# Minibinder designs against a Roadblock/LAMTOR2 domain-containing protein

The target is a Roadblock/LAMTOR2 domain-containing protein from Pseudomonadota.

Target sequence: MNDIDIAALDRSVESVRSFLKEGLITTDIWNRRDGLSLAGINQQPAAVALFNQITDALEEAYRATEFPPLNRFYMLDLETDKTMLIIRHSKEMLQGIMLDTTKTNLGMLLSVVLPRALDDVAKACR

Starting binder: SDEDDEEMAEALLAYLVKLGEDPNATDEDIEEAYELAKDFASDDERERVVEVFKAALKKKAQQ

Modelled complex:
């Protein structure tokens, strides 16, 4: 049985909010096997289900080719000034972060927030 | 917690150094990272945050 430190997941989510402030719209950290969000802010079950399916499709598409497999994350530029960042923390743990693009510094997101989130969740799931 | 704040400040200081060396970074990028670093920095770190910010702007100006 994998031990997951839920309090540590909550602290990681709070760090994400602290960096992103008003740019953060939602985040969920979920177990991809069952789609249940373990931690988050303004949690969105429908978004979890959607991006669970999209991540499965991306991984299958990459496996069907000789391209390098999907690794740590992907991003989607969405209409209405939204950005969706999906993080693959592990084979079983995903995180989605929905952002207001007009209030988000992408350099800070990718160079500071993303590496911190990866490290935080890896430690929580030891 | 205070330890979490110090870790976030350190990450932002490292990012500030990178911004000063990035030809594509703007002064606004550097200023935004600086303001956020101040939010997390303790009183003991305040002078260091200012020094790193000034160094980043100086390196940017050399480009």
């Amino acid at each position: 049985m994998n031990d997951i430190d839920i309090a540590a997941l909550d602290r990681s989510v709070e760090s994400v909010r602290s960096f992103l402030k008003e740019g953060l719209i939602t985040t969920d950290i979920w177990n991809r096997r069952d789609g249940l969000s373990l931690a988050g802010i303004n949690q969105q079950p429908a978004a979890v289900a959607l991006f669970n399916q999209i991540t499965d499709a991306l991984e299958e598409a990459y496996r069907a080719t000789e391209f390098p497999p999907l690794n740590r994350f992907y991003m989607l530029d969405l209409e209405t000034d939204k950005t969706m960042l999906i993080i693959r923390h592990s084979k079983e743990m995903l995180q989605g972060i929905m952002l207001d693009t007009t209030k988000t510094n992408l350099g800070m997101l990718l160079s500071v927030v993303l590496p911190r989130a990866l490290d935080d969740v890896a430690k929580a799931c030891r | 917690s205070d330890e979490d704040d110090e870790e976030m400040a350190e990450a932002l200081l490292a990012y500030l150094v990178k911004l000063g060396e990035d030809p594509n970074a703007t002064d606004e990028d550097i200023e935004e990272a600086y303001e956020l670093a101040k939010d997390f920095a303790s009183d003991d770190e305040r002078e260091r945050v200012v020094e790193v910010f000034k160094a980043a702007l100086k390196k940017k100006a050399q480009q």

Every structure and binding effect described here is computed rather than measured.

## Design 1: L12I/A33G/L36V

The starting binder is the first working design. It has no reliable placement on the target, so L12 in its first helix and A33 and L36 in its second have no assignable contacts. Predicted binding deteriorates after L12I/A33G/L36V. The variant is also unplaced, and all three new residues are poorer helix formers, which may contribute.

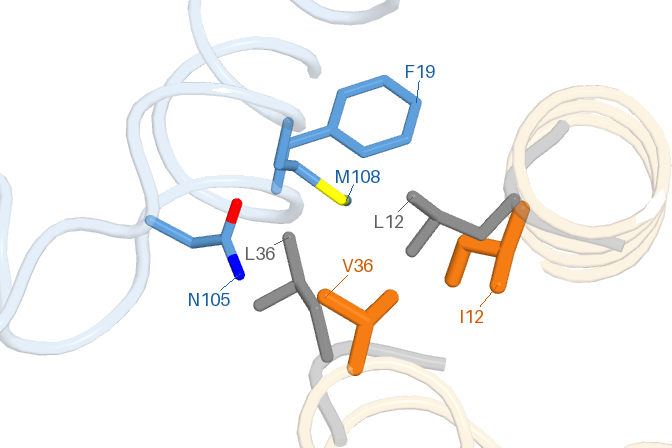
L36V and L12I near target F19, N105 and M108, superimposed with old side chains gray, new ones orange and target residues blue. Dashes in these pictures mark polar contacts in a single prediction; the text goes by what most predictions agree on, which may be fewer bonds.

## Design 2: L12E/L36F

L12E/L36F replaces the same two leucines, neither with a known partner, with an acid and an aromatic ring. The modelled interface is plausibly less stable. No dependable pose emerges, so contacts cannot explain the decline.

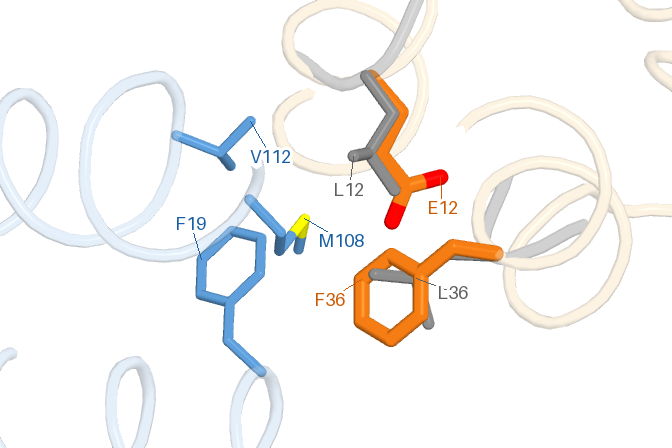
L36F and L12E, superimposed on the old side chains, near target F19, M108 and V112.

## Design 3: E7Y/L36V/F40M

E7Y/L36V/F40M removes a charge from helix 1 and alters two hydrophobic residues in helix 2, all without established contacts. The combination shifts predicted binding unfavorably. Placement remains uncertain, though V36 and M40 may offer less useful nonpolar surface.

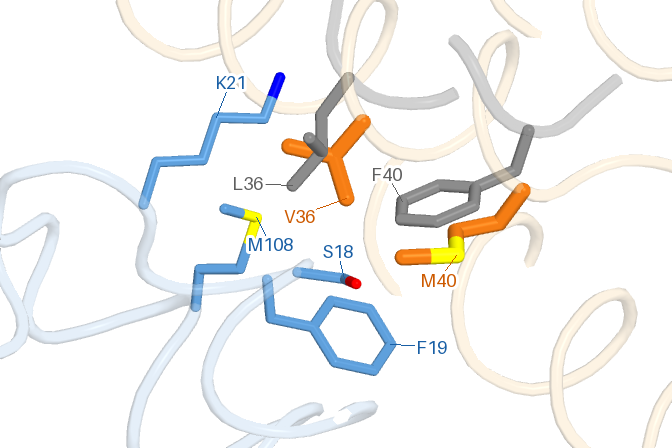
L36V and F40M near target S18, F19, K21 and M108.

## Design 4: E7N

E7N replaces an acid that has no defined partner with a shorter, neutral amide. Predicted binding deteriorates, and the binder still lacks a settled position. Either the lost charge or asparagine's weaker preference for helices could be responsible.

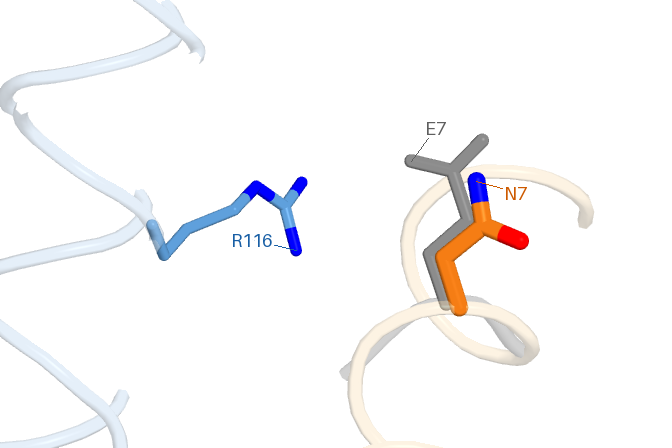
E7N near target R116.

## Design 5: L12A/Y15F

L12A/Y15F trims a leucine and removes a tyrosine hydroxyl in helix 1, where contacts are undetermined. The computed interface is plausibly less stable. With the variant also unplaced, neither loss can be singled out.

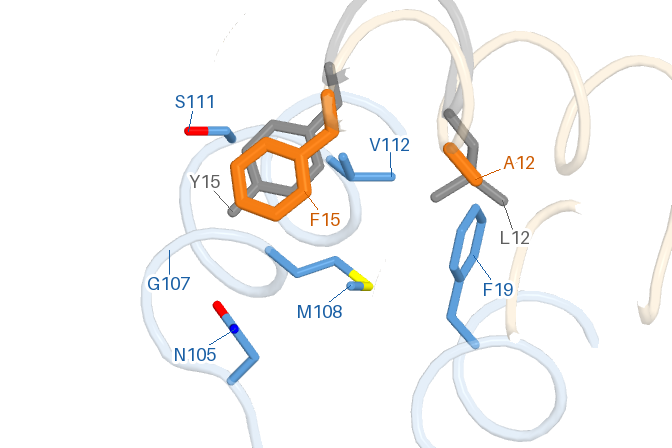
Y15F and L12A near target F19, M108, S111 and V112.

## Design 6: L12D/E32F/L36G

L12D/E32F/L36G removes both leucines and makes an acidic position in helix 2 aromatic; none of the old residues has an identified partner. Predicted binding shifts unfavorably. There is no trustworthy pose to interpret, but aspartate and glycine both tend to weaken helices.

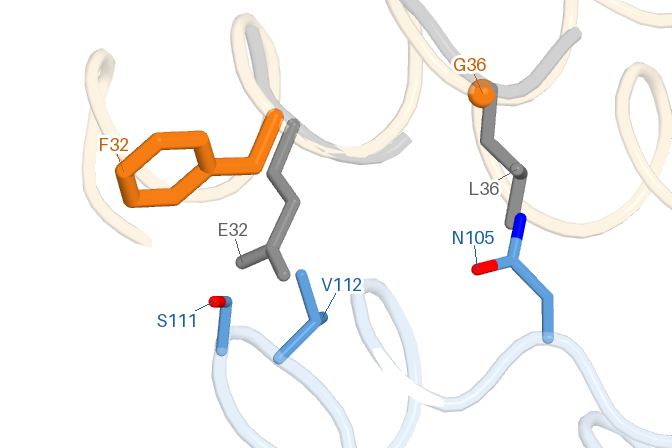
E32F and L36G, superimposed on the old side chains, near target N105, S111 and V112.

## Design 7: E7K/D29N/A33L

E7K/D29N/A33L reverses one negative charge, neutralizes another and enlarges an alanine, again at positions without assigned contacts. Predicted binding deteriorates. The complex remains ill defined and offers no explanation.

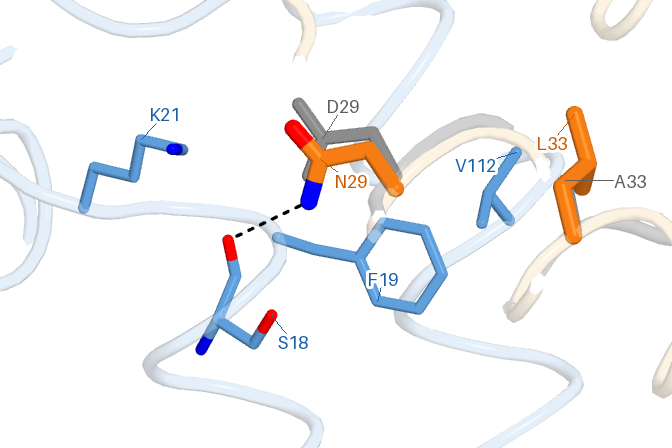
D29N and A33L, superimposed on the old side chains, near target S18, F19, K21 and V112.

## Design 8: M8A/Y15V/L36F

M8A/Y15V/L36F shrinks two side chains in helix 1 and enlarges one in helix 2, none with a known partner. The modelled interface is plausibly less stable. No clear binding mode appears, and the starting binder remains the working design.

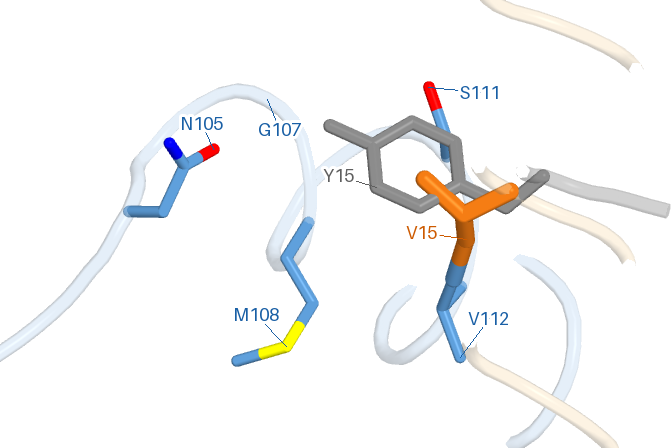
Y15V near target N105, G107, M108, S111 and V112.

## Design 9: M8K/D39E

M8K/D39E puts a positive charge in helix 1 and lengthens an acid in helix 2; neither old residue has assignable contacts. The pair shifts predicted binding strongly in the favorable direction and becomes the working design.

The binder now has a well-defined pose. K8 lies against S15 and F19 on a target helix and hydrogen bonds to target S18, while E39 forms a salt bridge with K21 in a target loop. Lysine probably suits this partly polar patch because its hydrocarbon stem can cover nonpolar surface while its tip donates a hydrogen bond. This design alone cannot divide the credit between the substitutions.

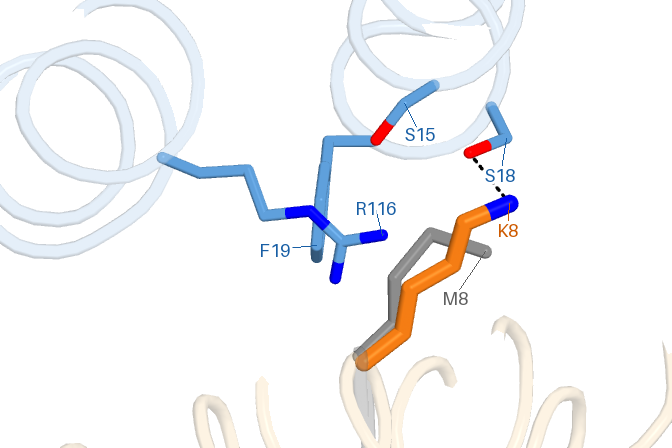
M8K near target S15, S18, F19 and R116.

## Design 10: D4T/L12K

In the working design, D4 forms a salt bridge with target R116, and L12 rests against target F19 and V112. Predicted binding deteriorates sharply after D4T/L12K, and the defined pose is lost. Threonine cannot keep the ion pair, and lysine would bring a charge into a hydrophobic patch. Either could account for the decline.

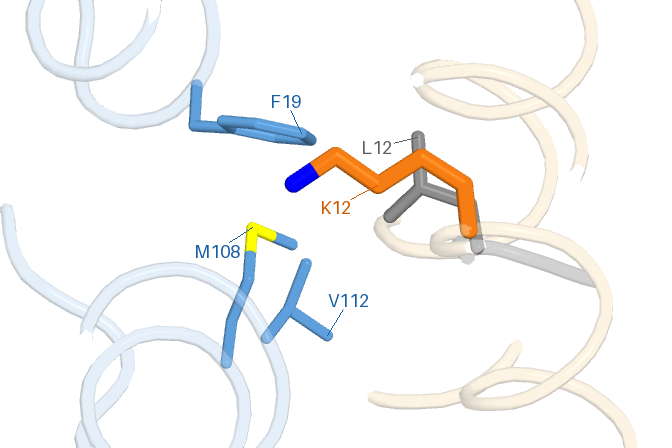
L12K, superimposed on the working design's pose, near target F19, M108 and V112.

## Design 11: K8R/E39D

K8R/E39D keeps both charges while reshaping the residue that meets target S15, S18 and F19 and the one paired with target K21. The modelled interface is plausibly as stable as before, and the working design is unchanged.

R8 covers the same three residues, with its hydrogen bond now going to target S15. D39 keeps the salt bridge, and binder L36 gains contact with target K21. This variant differs from the starting binder only by M8R, so a long basic side chain at position 8 appears sufficient to establish the pose. The acid's length at 39 seems to matter little.

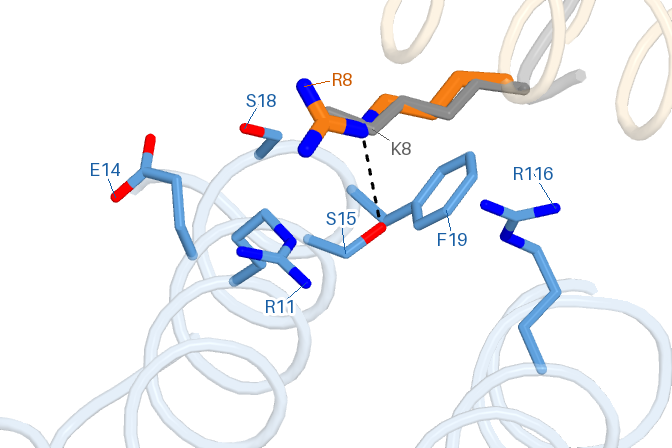
K8R near target S15, S18, F19 and R116.

## Design 12: Y15V/E32K

Y15 spreads over G107, M108, S111 and V112 on a target helix and hydrogen bonds to the backbone of target M108. E32 also touches that methionine and hydrogen bonds to N105 in a target loop. Y15V/E32K shifts predicted binding very unfavorably, leaving no dependable pose. Valine probably cannot span the surface the ring covers, and lysine cannot accept a hydrogen bond as glutamate does. Their separate costs are unknown.

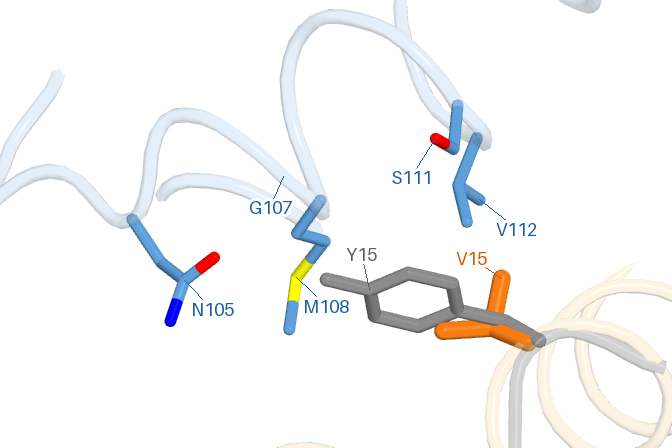
Y15V, superimposed on the working design's pose, near target G107, M108, S111 and V112.

## Design 13: A33I

A33, in helix 2, only grazes target M108. Predicted binding improves after A33I, which is carried into the working design. I33 makes fuller contact with the methionine, although binder D29 loses its hydrogen bond to target N105. The added hydrophobic contact likely outweighs that loss. Leucine at this position accompanies a decline in design 7, but that variant has other substitutions and lacks a basic residue at 8.

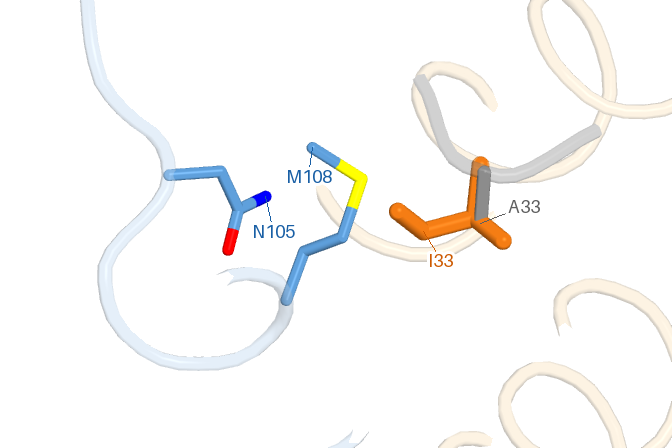
A33I near target N105 and M108.

## Design 14: Y15L/L36Q

Y15 covers target G107, M108, S111 and V112, while L36 sits against target F19 and M108. After Y15L/L36Q, the computed interface is plausibly far less stable, and the binder's placement becomes uncertain. Leucine lacks tyrosine's flat face and hydroxyl, and glutamine puts a polar amide against two hydrophobic side chains. Both probably weaken the center of the interface, though neither is tested alone.

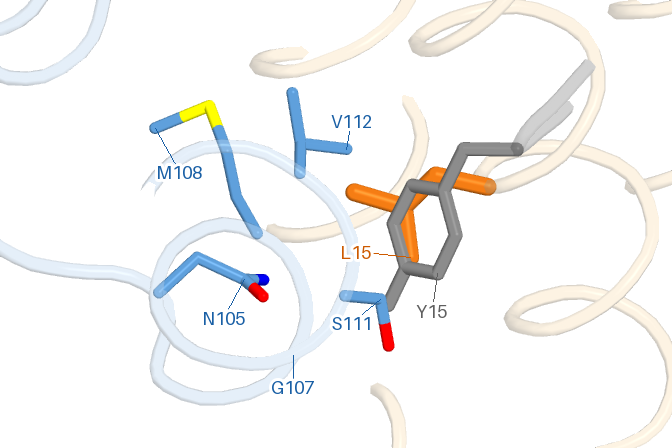
Y15L near target N105, G107, M108, S111 and V112.

## Design 15: D4E/E6D/E45L

D4 now only brushes target R116, and neither E6 in helix 1 nor E45 in helix 3 has a persistent target contact. D4E/E6D/E45L shifts predicted binding favorably, and all three substitutions enter the working design.

E4 makes marginal contact with target R11, D6 and L45 have no steady partners, and binder E7 loses a salt bridge with target R116. These contacts do not explain the gain. An effect on the binder's own fold is possible, but no single substitution can be credited.

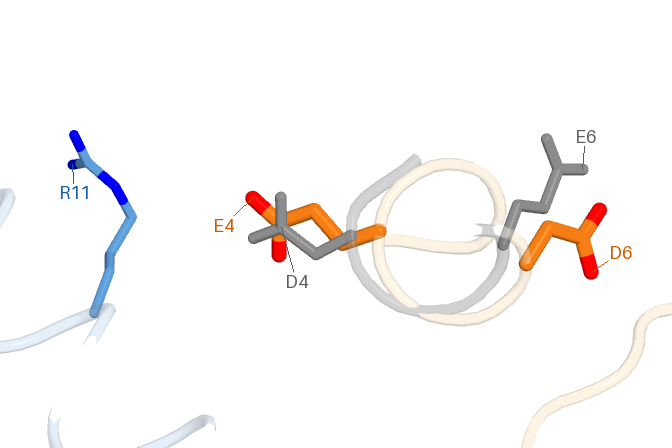
D4E and E6D near target R11.

## Design 16: K8T/E39Y/F40Q

K8 contacts target S15, S18 and F19, E39 pairs with target K21, and F40 lies against target S18 and F19. Predicted binding deteriorates markedly after K8T/E39Y/F40Q, and no reliable pose remains. Threonine probably lacks the reach of lysine or arginine, tyrosine cannot form the salt bridge, and glutamine gives up the aromatic contact. The three losses cannot be separated.

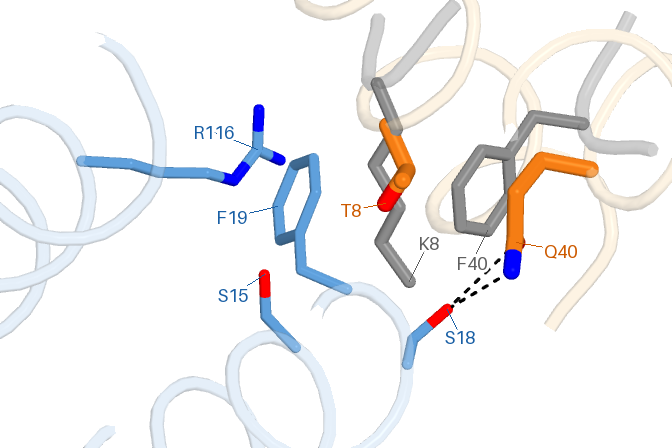
K8T and F40Q near target S15, S18, F19 and R116.

## Design 17: E4Y

E4, near the start of helix 1, makes only glancing contact with target R11. After E4Y, the modelled interface is plausibly much less stable. Y4 has no lasting target contact, but losing so slight an interaction hardly explains so large a decline. An acid here may offer longer-range attraction to target R11 and R116, or stabilize the helix's N-terminal end. Either would fit the tolerance of aspartate and glutamate and the declines with tyrosine and, in design 10, threonine.

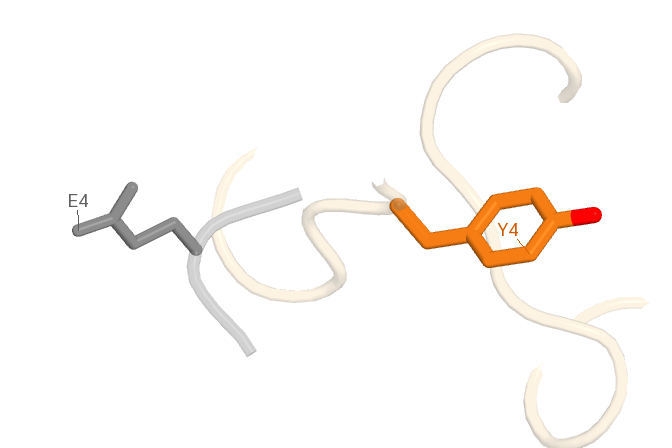
E4Y, superimposed on the old side chain, with no target residue close enough to be drawn.

## The overall best and what this target wants

The best is design 15, which carries D4E/E6D/M8K/A33I/D39E/E45L. Its predicted binding is far better than the starting binder's, and its interface is modelled with confidence.

Final binder: SDEEDDEKAEALLAYLVKLGEDPNATDEDIEEIYELAKEFASDDLRERVVEVFKAALKKKAQQ

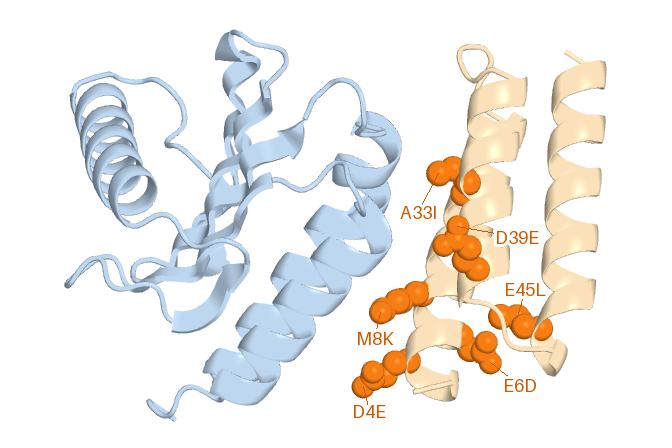
The final complex, with the target pale blue, the binder pale orange and side chains that differ from the start as orange spheres.

The predictions favor a hydrophobic center built around target F19, M108 and V112. Binder L12 meets all three, L36 bridges the first two, I33 adds contact with target M108, and F40 covers target S18 and F19. Binder Y15 supplies a broad ring across target G107, M108, S111 and V112, along with a backbone hydrogen bond.

Around that center, they favor lysine or arginine at binder position 8 for target S15 and S18, an acid at 39 for target K21, and glutamate at 32 to hydrogen bond with target N105. An acid at 4 is also favored despite its slight direct contact.

The predictions argue against tyrosine at 4, short side chains at 8, smaller aliphatic residues at 15, charged or polar residues at 12, 36 and 40, and loss of the acids at 32 and 39. Apart from the first, these cautions rest on combined substitutions, so each is less certain than the overall pattern.